# A minibinder against RatA, edit by edit

Here is our target, the bacterial ribosome association toxin RatA: MRFTITDELPHPLDLVFSTHRDKLEELVEYLPNVESAKTVKREEDGPVVRLENHWVGATSDVPGVVRPWIKAEMLSWIDYAEWDASTHTCRWRLELGVLPGAITAKGETKFREEDGETIADMVGEFVVHPERLPGVPTFVAKKAAPALEKFIVGLISPNLRKSNAAVVEYIDDNL

And here is the starting binder, 63 residues long: SSSSSSSSDDDEDEEEEVQFKFLLVLIEAEKRGIDSPDDILSLFEEVLEEKMSPAELVELIFA

The site is largely hydrophobic. It takes in the target's V65, V66 and W69, a loop around P134 to P137, and a helical stretch from F139 to L155, with lysines such as K71 and K150 nearby. Every structure and outcome here is a computed prediction, and nothing has been measured in an assay.

A script picks the edits. We compare each step with the reference, the best design so far, and carry edits forward only when they improve on it. Edited positions always belong to the binder, and the residues they touch to the target.

## Around W69 and the P134 loop

We begin with V18->E + F44->I. V18 rests on W69, and F44 on V66. The predicted effect is strongly negative. E18 hydrogen-bonds to W69 and I44 touches V66 and W69, but the binder shifts and its D35 loses a salt bridge to K150. A new charge and a lost ring may both suit this greasy patch poorly.

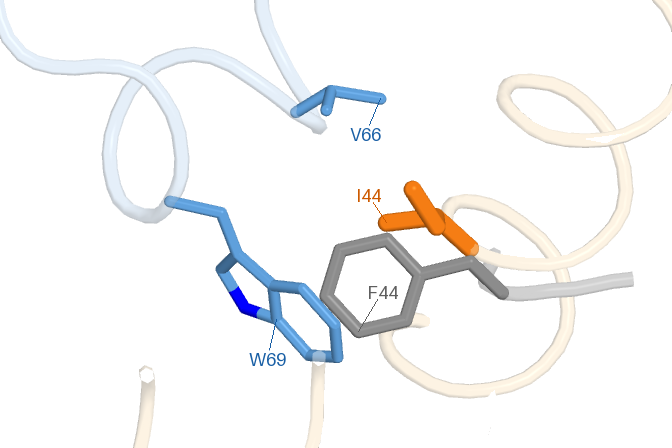
F44->I beside target V66 and W69, with the old side chain gray, the new one orange and target residues blue. In every panel, a dashed line is a polar contact in that particular model; the description keeps to bonds found in a majority of the models.

Next comes E16->Q + Q19->L. E16 only grazes P134 and G135, while Q19 lies against L99. Here the predicted effect is positive, and this becomes the reference. Q16 settles onto P134 and G135, and L19 reaches P134 and V136 as well as L99. Leucine plausibly suits these nonpolar neighbours better than an amide does.

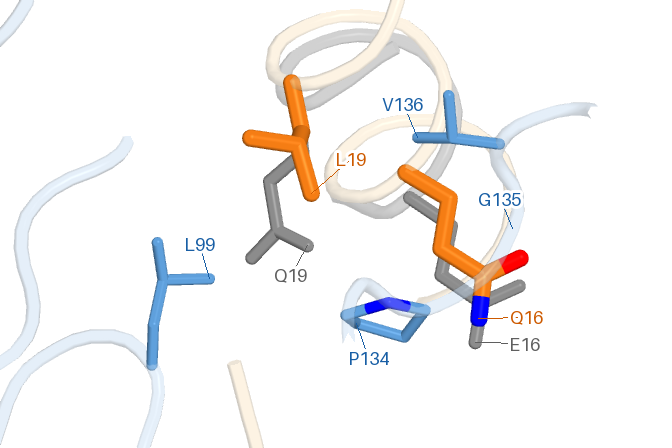
Q19->L and E16->Q with target L99, P134, G135 and V136.

Now take S2->G + F44->R + E45->L. S2 has no lasting contact, F44 sits on V66, and E45 on V65. The prediction is negative by a wide margin. None of the new residues holds onto the target, and replacing an aromatic ring with a charge beside valine is a likely cost.

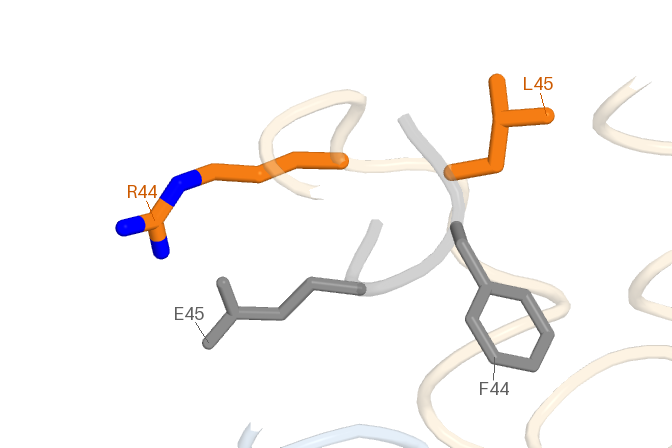
F44->R and E45->L, with the old binder overlaid on the new pose.

In E15->N + L26->Q + L48->Y, E15 starts out salt-bridged to K71, L26 nestles among A147, L148 and F151, and L48 brushes V65 and W69. We get a large negative predicted effect, with no reliable placement of the binder. A polar glutamine in leucine's hydrophobic seat is one suspect.

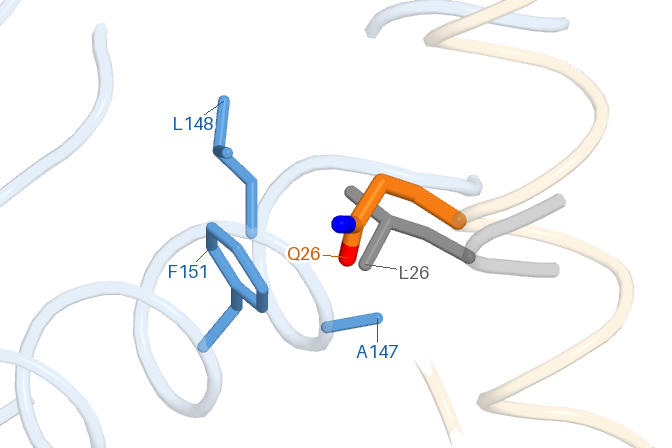
L26->Q overlaid on the earlier pose, near target A147, L148 and F151.

What about Q16->E + V18->L + E45->V? The outgoing residues touch the P134 loop, W69 and V65, respectively. The predicted effect is neutral. Those contacts persist, and V45 picks up P63 as the binder's L41 lets it go. Restoring glutamate at 16 without evident cost hints that L19 matters more to the earlier gain.

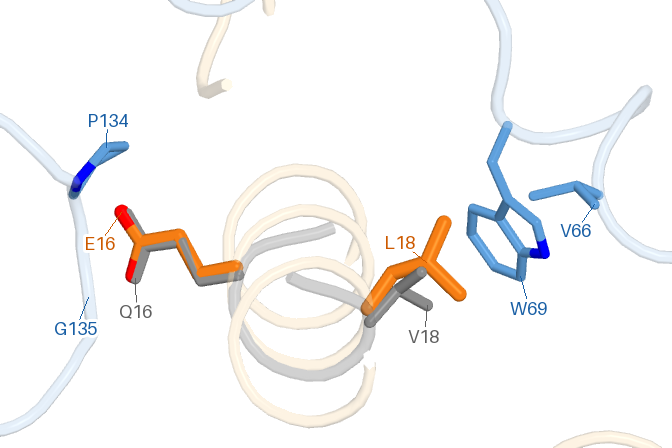
Q16->E and V18->L with target V66, W69, P134 and G135.

## Around F151, V140 and their neighbours

Our next step is S3->N + P37->E. S3 has no stable partner, while P37 lies against F151, G154 and L155. The prediction hardly moves. N3 stays free and E37 keeps proline's partners, so this spot apparently does not require the ring.

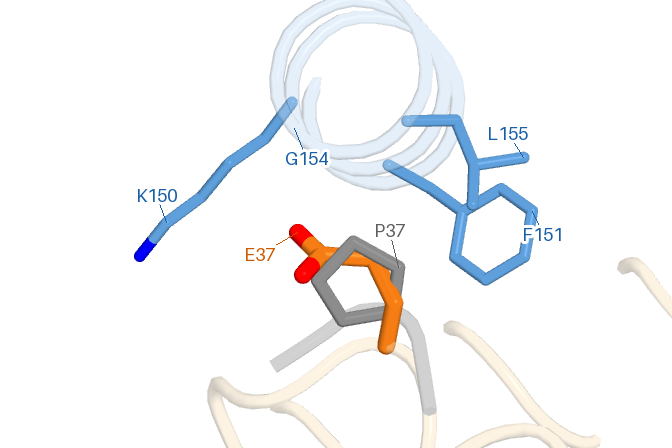
P37->E with target K150, F151, G154 and L155.

Then we have E14->R + V18->L + E45->V. E14 and V18 both touch W69, and E45 touches V65. This too is predicted to be neutral. R14 and L18 stay on W69, and V45 again takes over P63 from L41. The contacts seem merely rearranged.

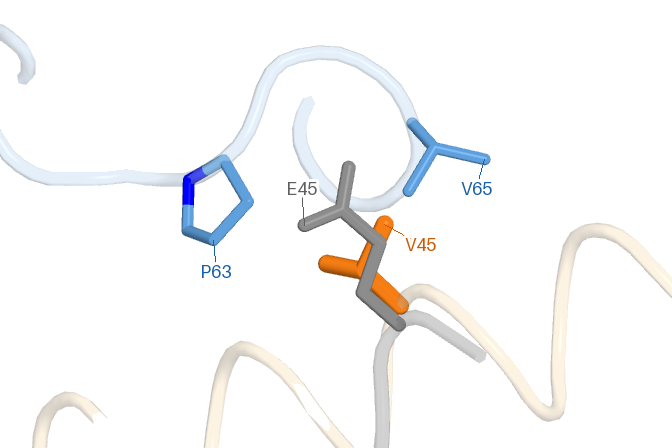
E45->V beside target P63 and V65.

Consider E14->V + F22->W + E30->G. E14 leans on W69, F22 on F151, and E30 forms a salt bridge with K150. The predicted effect is sharply negative. V14 and W22 keep those partners, but G30 loses the bridge. Glycine may also weaken the helix, and tryptophan may be too bulky; we cannot separate these explanations.

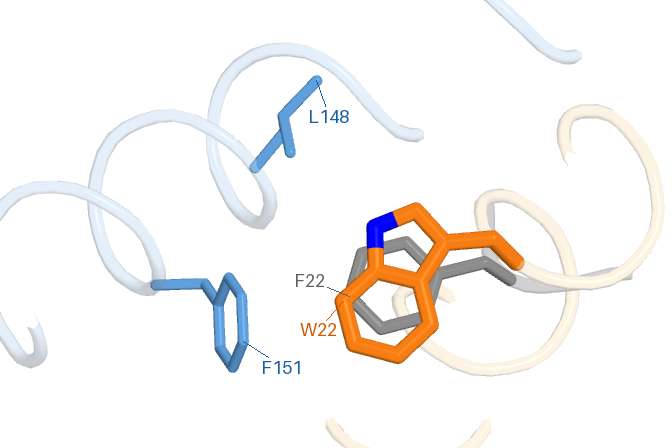
F22->W near target L148 and F151.

With V18->E + F20->K, we replace a valine on W69 and a ring that covers V136, P137 and V140. The predicted effect is negative. E18 just skims W69, and K20 retains only a glancing touch on P137. Charged side chains appear to be poor substitutes on these nonpolar surfaces.

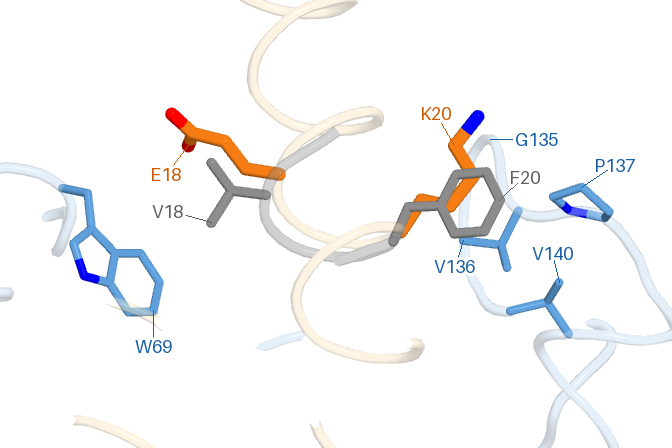
F20->K and V18->E with target W69, V136, P137 and V140.

Now F22->Y + I27->M, where F22 meets F151 and I27 meets K143 and A144. The result is a heavily negative prediction, and no dependable pose emerges. Tyrosine adds only a hydroxyl, but that can be costly if it is buried without a partner.

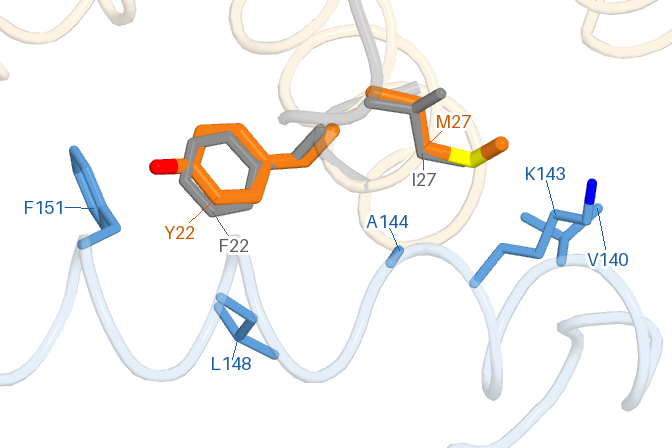
I27->M and F22->Y among target V140, K143, A144, L148 and F151.

In L23->V + I27->M, the original leucine spans V136 and A144, and the isoleucine again sits on K143 and A144. The predicted effect is negative. M27 keeps its partners, but V23 no longer reaches A144. Elsewhere, contacts shuffle, and the binder's L24 loses V140 and its E30 loses K150. Valine is probably too short. Since M27 still permits a pose here, Y22 looks the likelier problem in the previous step.

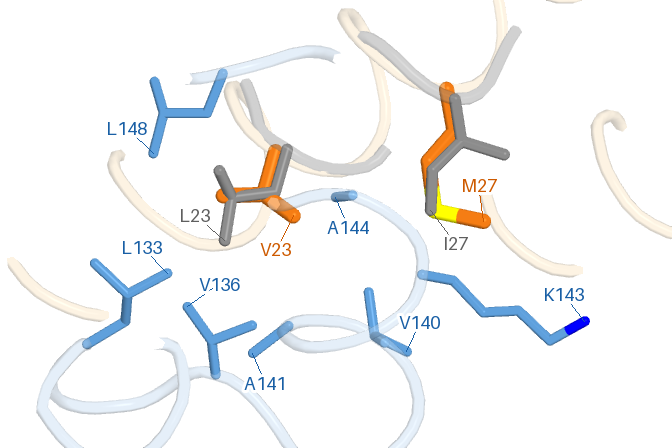
L23->V and I27->M with target V136, V140, K143 and A144.

We turn to E14->K + L19->Y + F22->K. E14 touches W69, L19 fits among L99, P134 and V136, and F22 lies on F151. The predicted effect is very negative, leaving the binder's position uncertain. Lysine against F151, or crowding by tyrosine, could be responsible.

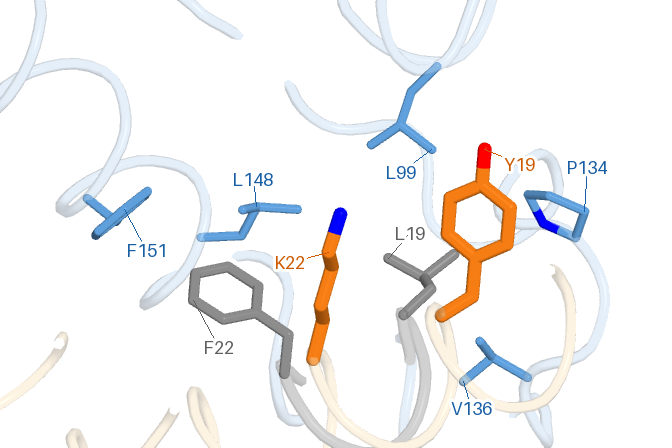
L19->Y and F22->K overlaid on the earlier pose, near target L99, P134, V136 and F151.

## From K71 across the hydrophobic face

Here is D11->P + E15->R + I61->V. Of these, only E15 engages the target, through its salt bridge to K71. The predicted effect is positive, and we have a new reference. R15 lies along W69 and K71 and hydrogen-bonds to the W69 backbone. It puts a positive charge near K71, but the binder's E12 now bridges to that lysine, which may compensate. P11 and V61 make no lasting contact, though they could act through the binder's own structure.

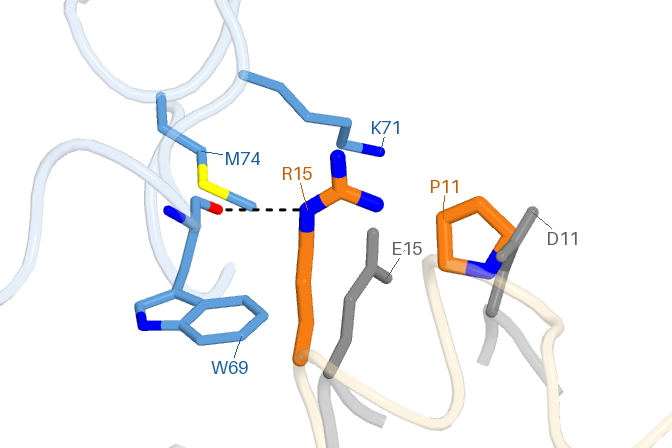
E15->R and D11->P, with target W69, K71 and M74.

Next is L26->W + E45->L. L26 sits among A147, L148 and F151, and E45 on V65. The prediction turns strongly negative, with no trustworthy pose. Position 45 has tolerated valine, so an oversized tryptophan at 26 is the more natural suspect, although L45 also appears in an earlier large setback.

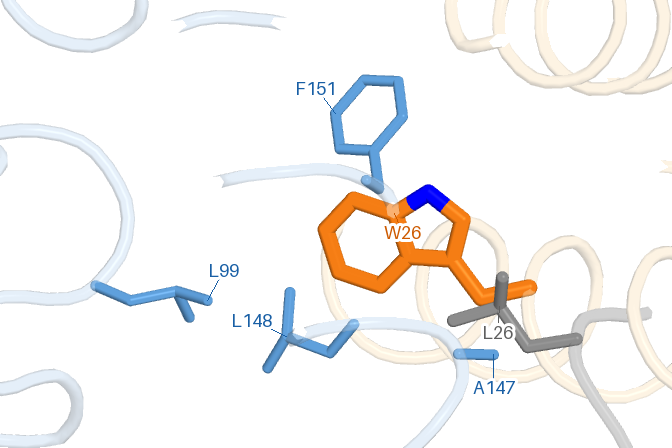
L26->W with target L99, A147, L148 and F151.

Now E14->R + A63->N. In this reference E14 only brushes W69, and A63 has no steady partner. The predicted effect is negligible. Neither new residue holds a contact, which suggests that both are peripheral.

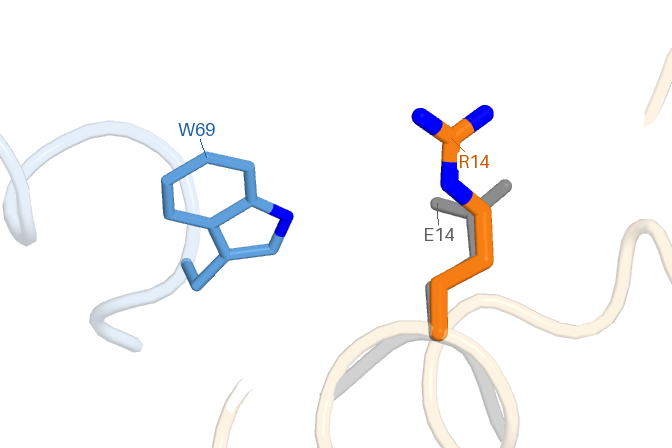
E14->R near target W69.

Take E14->R + F20->R, replacing that light touch on W69 and the ring over V136, P137 and V140. The predicted effect is negative. R14 rests on W69, while R20 lies along G135 to P137 and hydrogen-bonds to the G135 backbone, but misses V140. Because R14 appears in neutral steps, we can reasonably suspect R20: its hydrogen bond seems not to repay the lost hydrophobic cover.

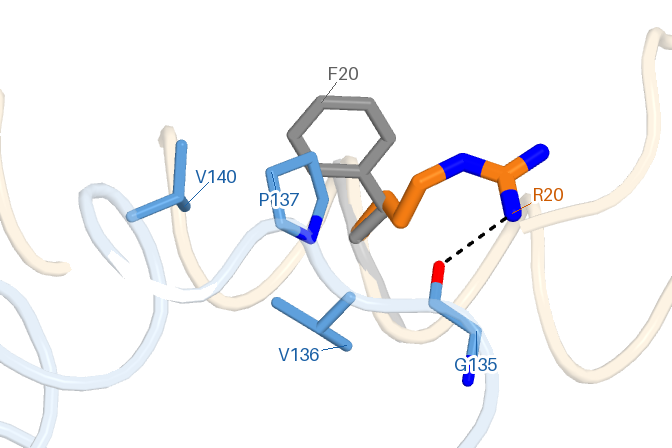
F20->R with target G135, V136, P137 and V140.

## The interface as a whole

The best design carries E16->Q + Q19->L and D11->P + E15->R + I61->V. It is predicted to improve on the start, and its interface is modelled with confidence.

Its sequence is: SSSSSSSSDDPEDERQEVLFKFLLVLIEAEKRGIDSPDDILSLFEEVLEEKMSPAELVELVFA

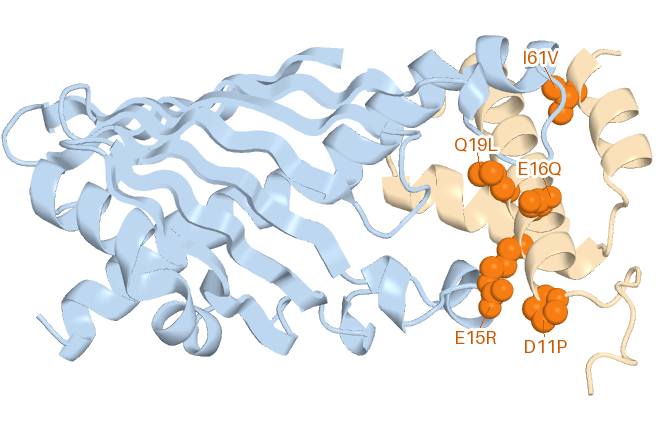
The final complex, with the target pale blue, the binder pale orange and side chains that differ from the start as orange spheres.

So what does RatA want? The predictions favor a hydrophobic face on the binder's first helix: a small aliphatic residue at 18 for W69, leucine at 19 and phenylalanine at 20 for the P134 loop, leucine at 23 to reach A144, and F22 and L26 against F151. Binder L24 and I27 extend that face over V140 and A144. From the second helix, I40 and L41 support the F151 patch and F44 covers V65 and V66, while F62 in the third meets F139 and K143.

At the edge, the predictions favor R15 along the W69 backbone together with E12 near K71, and they allow some variety at binder positions 14, 16, 37 and 45. They argue against charges at 18, 20, 22 and 44, larger or more polar residues at 22 and 26, and a shorter one at 23. Because edits always come in groups, each preference is an inference, but the pattern favors keeping well-fitted hydrophobic contacts, even when a replacement offers a new hydrogen bond.